User: My target is a DUF5675 domain-containing protein, possibly just one domain of it, and my binder is a nanobody.

Target: MWKLIRTTVSDDKKAVTGLLYLNEGFVCYTLERVGKMIPVGSYRIEVSVSPSFTKKRGKKTYLPLLYNDDVPASRGIRIHCGNTYKDSVGCVLVGMDSKPMAGTLIDSMKAEEMVTHLMNNNDGYLAIFDGAISLPSLNK

Starting nanobody: QVQLQESGGGLVQPGGSLRLSCAASGTILSISSLGWYRQAPGKERELVASINSVGYTSYAESVEGRFTISRDNVKNTLYLQMNSLKPEDTAMYYCRDILDRSWGQGTQVTVSS

What is the site like?

Reply: It combines target strands, including Phe26, Val27, Tyr29, Met96 and Asp97, with a helical face bearing Lys110, Met114, His117 and Leu118. Numbering is sequential along each chain, not by an antibody scheme. All structures here are computed, so every binding effect is a prediction, not a measurement.

User: How would binding shift if the nanobody took on Ile31→Asn, Asn52→Val and Asp100→Tyr?

Reply: It would probably strengthen, making this the reference, our best design so far. In CDR1, Asn31 forms a backbone hydrogen bond with target Phe26. In CDR2, Val52 trades a hydrogen bond to target Val27 for hydrophobic packing on Val27 and Met114. CDR3 position 100 has no lasting contact either way. The pose shifts too: binder Ser53 loses its hydrogen bonds, while framework Tyr37 and Leu47 reach target Asp97 and Met96. No single mutation can take the credit.

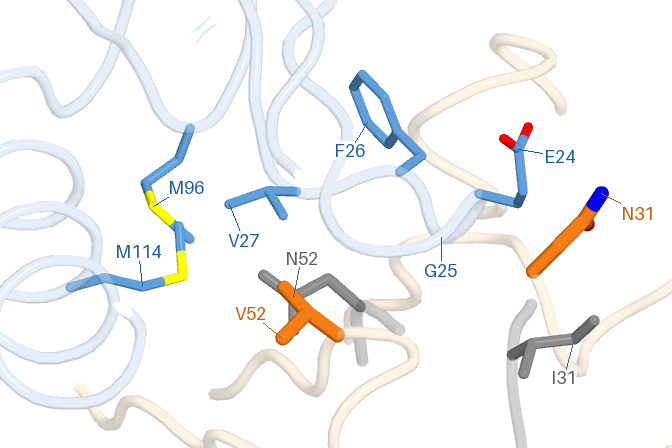
Asn52→Val and Ile31→Asn near target Phe26, Val27 and Met114, with old side chains gray, new ones orange and target residues blue. Here and below, any dashes link polar atoms that lie close in one sampled model; the discussion ignores those that don't recur across predictions.

User: Should I expect Arg101→Asn to boost binding?

Reply: No, expect a decline, so the reference stands. This CDR3 arginine forms a salt bridge with target Asp97, hydrogen-bonds to Ser98 and rests against Tyr29 and Pro100. The shorter, neutral asparagine keeps none of that, and binder Tyr37 and Leu47 also lose their contacts.

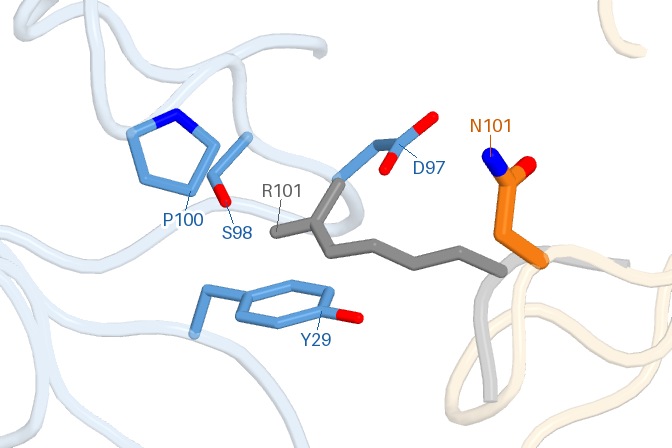
Arg101→Asn with target Tyr29, Asp97, Ser98 and Pro100.

User: Would the Ser58→Thr variant be a stronger or a weaker candidate?

Reply: Stronger, the prediction suggests, and it becomes the reference. The CDR2 serine only grazes target Lys110, whereas threonine packs against both Lys110 and Met96. Its extra methyl group probably fills a small gap.

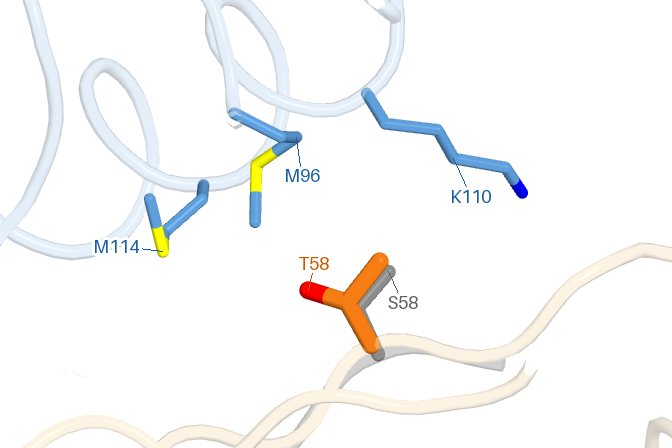
Ser58→Thr with target Met96, Lys110 and Met114.

User: Is the binder improved by Ser32→Ala, Ile98→Arg and Arg101→Asn?

Reply: It appears so in the model, and all three carry forward. In CDR3, Arg98 keeps isoleucine's packing on target Phe26 and its backbone bond to Tyr29, and adds hydrogen bonds to the Val27 and Met96 backbones. Ala32 gives up a faint touch on target Phe26, and Asn101 again sheds arginine's contacts. Since Asn101 hurt alone, Arg98 plausibly compensates, though it is not isolated.

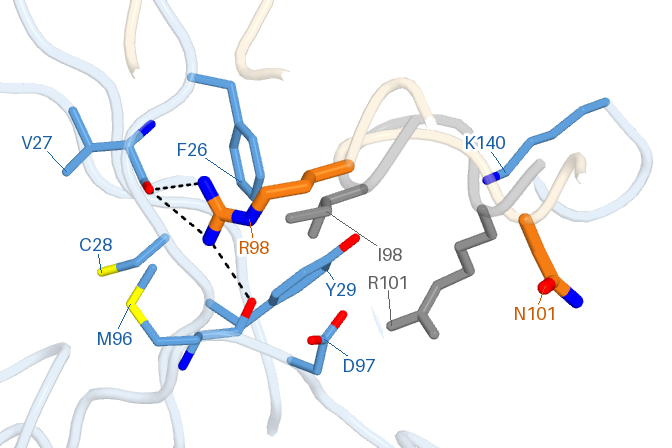
Ile98→Arg and Arg101→Asn with target Phe26, Val27, Tyr29 and Met96.

User: What do Asn31→His, Arg98→Ala and Leu99→Pro do to the strength of the complex?

Reply: They are predicted to weaken it, so the reference stays. Ala98 still meets target Phe26 but loses arginine's hydrogen bonds, a likely cost. Pro99 keeps leucine's contacts with target Leu19 and Phe26 and adds Tyr29, while His31 remains peripheral. Binder Tyr37 also leaves target Asp97.

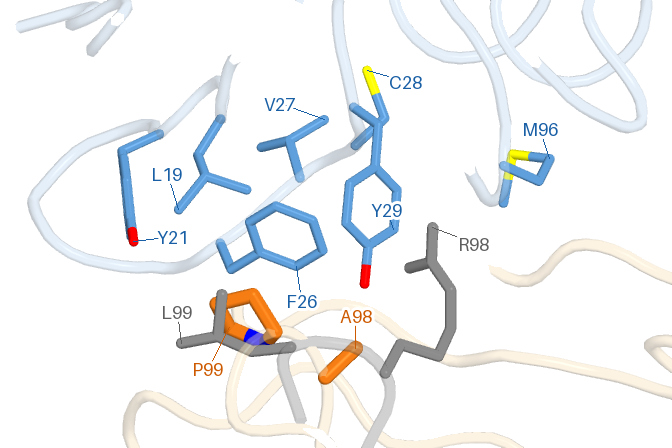
Leu99→Pro and Arg98→Ala with target Leu19, Phe26 and Tyr29.

User: Suppose I order Ser50→Thr, Tyr56→Leu and Leu99→Ile. Does that bind better or worse than the reference?

Reply: Far worse, by prediction, with no reliable pose to inspect. In the reference, Tyr56 covers target Met114, His117 and Leu118, Leu99 lies on Leu19 and Phe26, and Ser50 brushes Met96. Losing the aromatic ring may matter, but the effects cannot be separated.

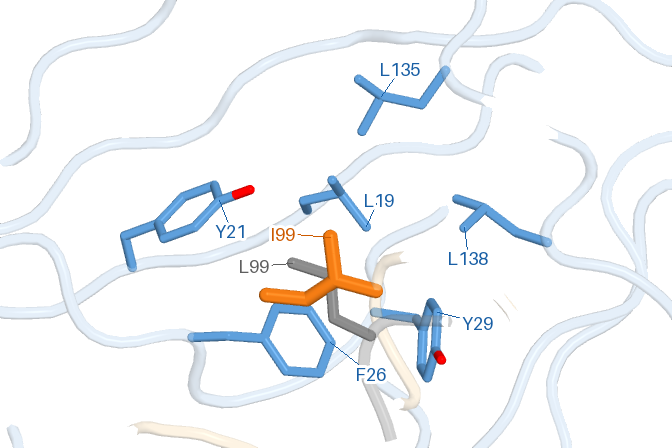
Leu99→Ile with target Leu19, Tyr21 and Phe26.

User: How would binding shift with Arg96→Tyr?

Reply: It would likely weaken sharply. This CDR3 arginine forms a salt bridge with target Asp97, which the neutral tyrosine hardly reaches. Binder Tyr37 also stops packing there. The acidic side chain seems to need its positive partner.

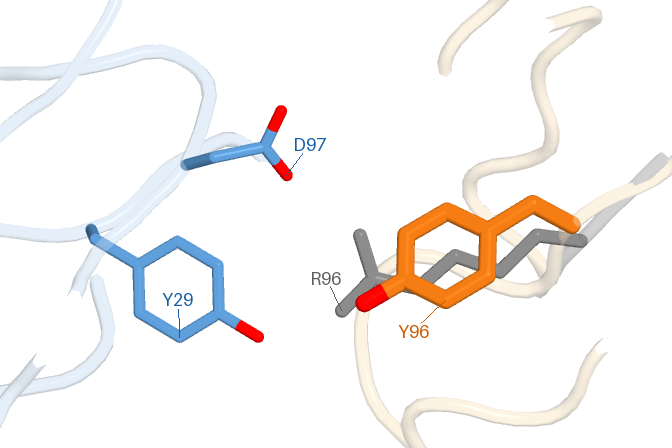
Arg96→Tyr with target Tyr29 and Asp97.

User: Should I expect a boost from Asn31→Leu, Ser33→Phe and Val52→Tyr?

Reply: No, expect a steep decline, and the model finds no convincing placement. Binder Ser33 sits against target Phe26, with Asn31 and Val52 lightly touching the same stretch. Aromatic rings at 33 and 52 may crowd it.

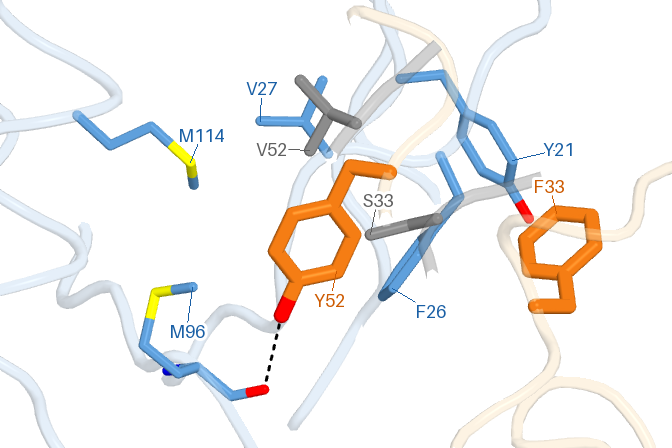
Val52→Tyr and Ser33→Phe with target Phe26, Val27 and Met114.

User: Would Ser33→Asn, Thr58→Ser and Arg98→Gly make a stronger or a weaker candidate?

Reply: Much weaker, it seems, with no dependable computed pose. Ser58 undoes an earlier gain beside target Met96, and glycine has no side chain to replace Arg98 against the target backbone. Either could contribute, as could Asn33 next to target Phe26.

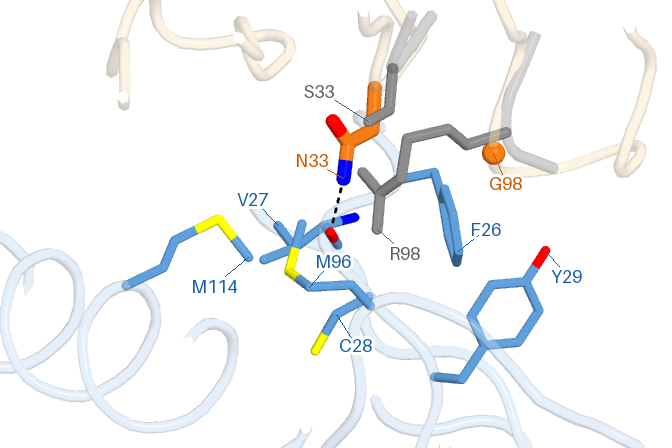
Arg98→Gly and Ser33→Asn with target Phe26, Val27 and Met96.

User: Is the binder improved by Ser33→Lys, Val52→Ile and Tyr59→Arg?

Reply: It appears not; predicted binding worsens greatly and the pose is uncertain. Lys33 would put a long, charged chain by target Phe26, and Ile52 adds bulk near Val27. Binder Tyr59 bonds to target Lys110 through its backbone, which arginine could also do, though like charges might repel.

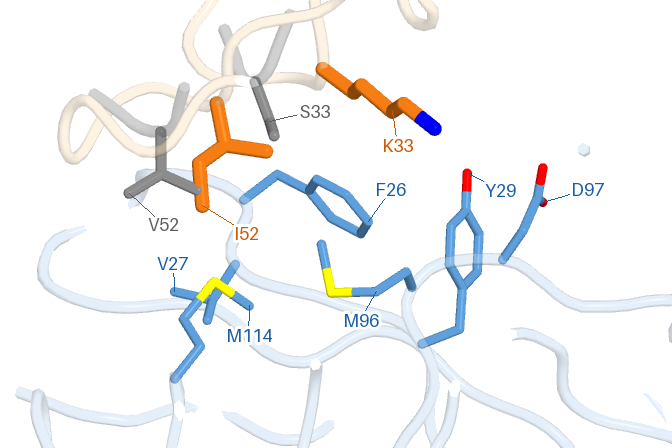
Ser33→Lys and Val52→Ile with target Phe26, Val27 and Met114.

User: What do Asn31→Arg, Val54→Tyr and Tyr59→Trp do to the complex?

Reply: They weaken it greatly in the prediction, leaving no trustworthy pose. All three enlarge side chains. In CDR2, Val54 nestles against target Leu22 and Leu118, where tyrosine may not fit, but Arg31 or Trp59 could equally be responsible.

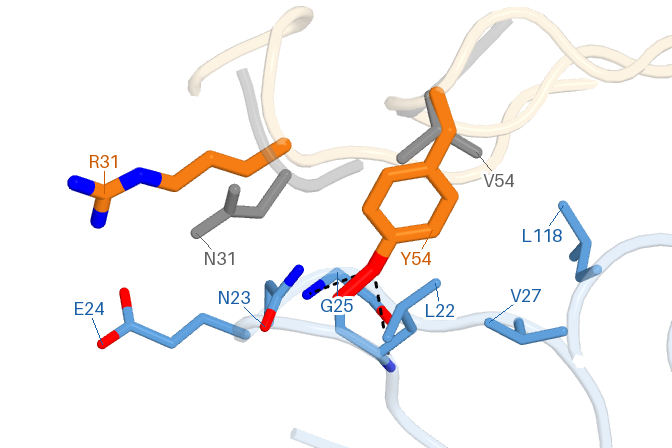
Val54→Tyr and Asn31→Arg with target Leu22, Gly25 and Leu118.

User: If I order Tyr56→Thr, does it bind better or worse than the reference?

Reply: Much worse; computed binding drops. The CDR2 tyrosine spans Met114, His117 and Leu118 on the target helix, while threonine reaches only Leu118. Binder Thr58 also comes off target Met96. This lone mutation suggests the helix needs a broad side chain across it.

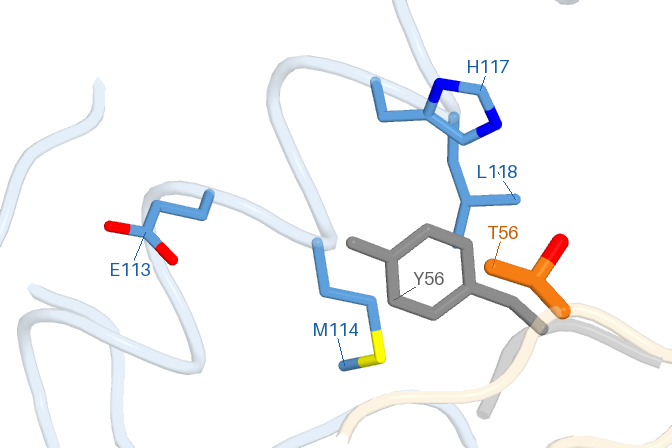
Tyr56→Thr with target Met114, His117 and Leu118.

User: How would binding shift with Ser33→Tyr, Ser53→Arg and Arg98→His?

Reply: It would likely weaken a great deal, despite new contacts. Tyr33 adds packing and a hydrogen bond at target Met96, and Arg53 bonds to the target Asn23 backbone. But His98 lacks arginine's bonds to the target Val27 and Met96 backbones, binder Leu99 leaves target Leu19, and Tyr37 stops packing on Asp97. Those losses may outweigh the additions.

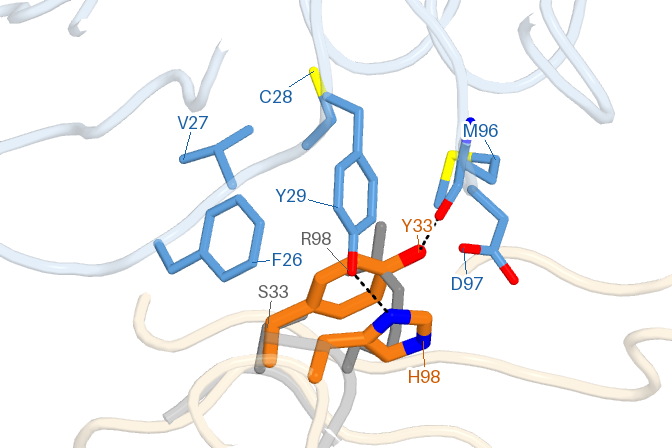
Arg98→His and Ser33→Tyr with target Phe26, Val27 and Met96.

User: Should I expect Ser33→Phe, Val54→Met and Arg96→Tyr to boost binding?

Reply: No, expect a large decline, with no credible pose. Tyr96 alone already loses the salt bridge to target Asp97. Extra bulk from Phe33 by target Phe26 and Met54 by Leu22 and Leu118 offers no rescue.

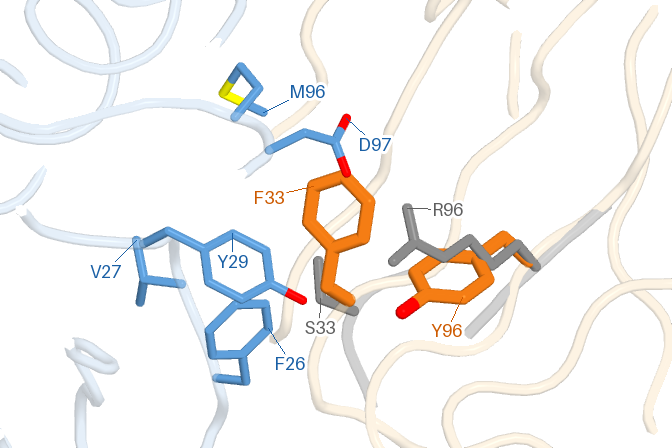
Ser33→Phe and Arg96→Tyr laid onto the earlier design's pose, with target Phe26 and Asp97.

User: Would Val52→Gly be a stronger or a weaker candidate?

Reply: Far weaker, it seems, and the model cannot place it with confidence. Valine only skims target Phe26, Val27 and Met114 in the reference, so its contacts hardly explain such a drop. Perhaps it supports the shape of CDR2, which flexible glycine would loosen.

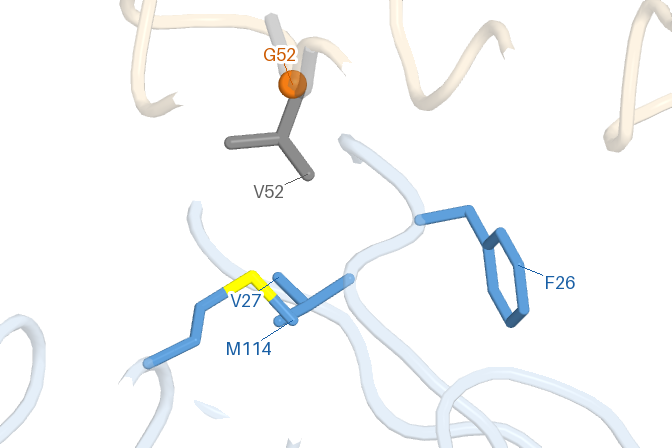
Val52→Gly laid onto the earlier design's pose, with target Phe26, Val27 and Met114.

User: Is the binder improved by Asn31→Tyr, Ser33→Val and Tyr100→Asp?

Reply: It appears not; modelled binding worsens greatly. The mutated positions offer little explanation: Tyr31 still grazes target Gly25 and Phe26, Val33 still meets Phe26, and position 100 stays unengaged. The losses lie elsewhere, as binder Tyr37, Leu47 and Arg98 stop packing on target Asp97, Met96 and Phe26, respectively.

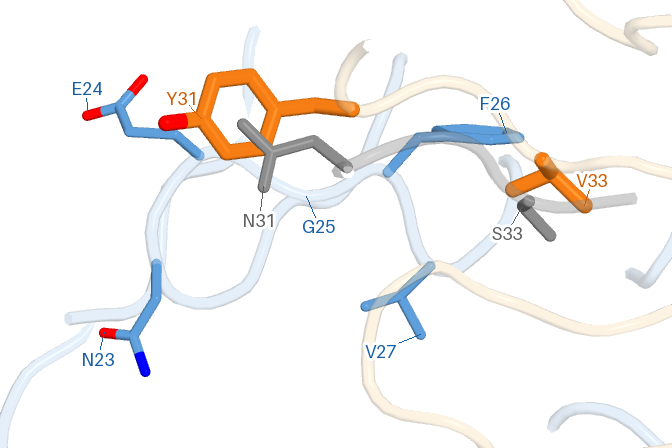
Asn31→Tyr and Ser33→Val with target Gly25, Phe26 and Val27.

User: What do Ser50→Leu, Tyr100→Phe and Asn101→Lys do to the strength of the complex?

Reply: They are predicted to weaken it severely. Lys101 gains a salt bridge to target Asp97 and contacts with Tyr29 and Ser98, Leu50 presses on Met96 where serine scarcely reached, and Phe100 stays unengaged. Yet binder Tyr37 loses Asp97 and Leu47 loses Met96, so the newcomers may be displacing framework contacts.

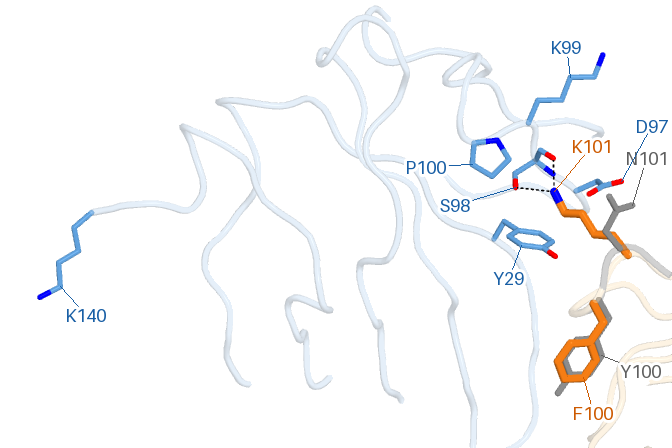
Asn101→Lys and Tyr100→Phe with target Tyr29, Asp97 and Ser98.

User: Which design comes out best overall?

Reply: The reference from round four, with a confidently modelled interface and far better predicted binding than the start. It carries Ile31→Asn, Ser32→Ala, Asn52→Val, Ser58→Thr, Ile98→Arg, Asp100→Tyr and Arg101→Asn.

Final nanobody: QVQLQESGGGLVQPGGSLRLSCAASGTILSNASLGWYRQAPGKERELVASIVSVGYTTYAESVEGRFTISRDNVKNTLYLQMNSLKPEDTAMYYCRDRLYNSWGQGTQVTVSS

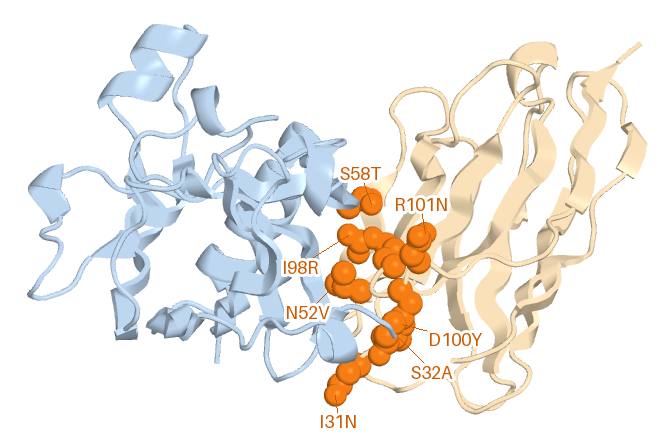
The final complex, with the target pale blue, the binder pale orange and side chains that differ from the start as orange spheres.

User: So what does this target want from a binder?

Reply: The predictions favor hydrophobic coverage with well-placed charges. Single mutations give the clearest support: a broad aromatic at binder position 56 across the target helix, arginine at 96 facing Asp97, threonine at 58 beside Met96, and valine over glycine at 52.

With less direct evidence, they favor binder Arg98 bonding to the target backbone, Leu99 on Leu19 and Phe26, and compact Val54 against Leu22 and Leu118. The framework takes part too, with Tyr37 on target Asp97, Leu47 on Met96, and Glu44 and Glu64 pairing with Lys99 and Lys110.

Avoid shrinking binder positions 52, 56 or 98, or removing the charge at 96. Be wary of enlarging Ser33, since every replacement fares badly, though always alongside other mutations. Finally, distrust new contacts that come at the expense of Tyr37 and Leu47.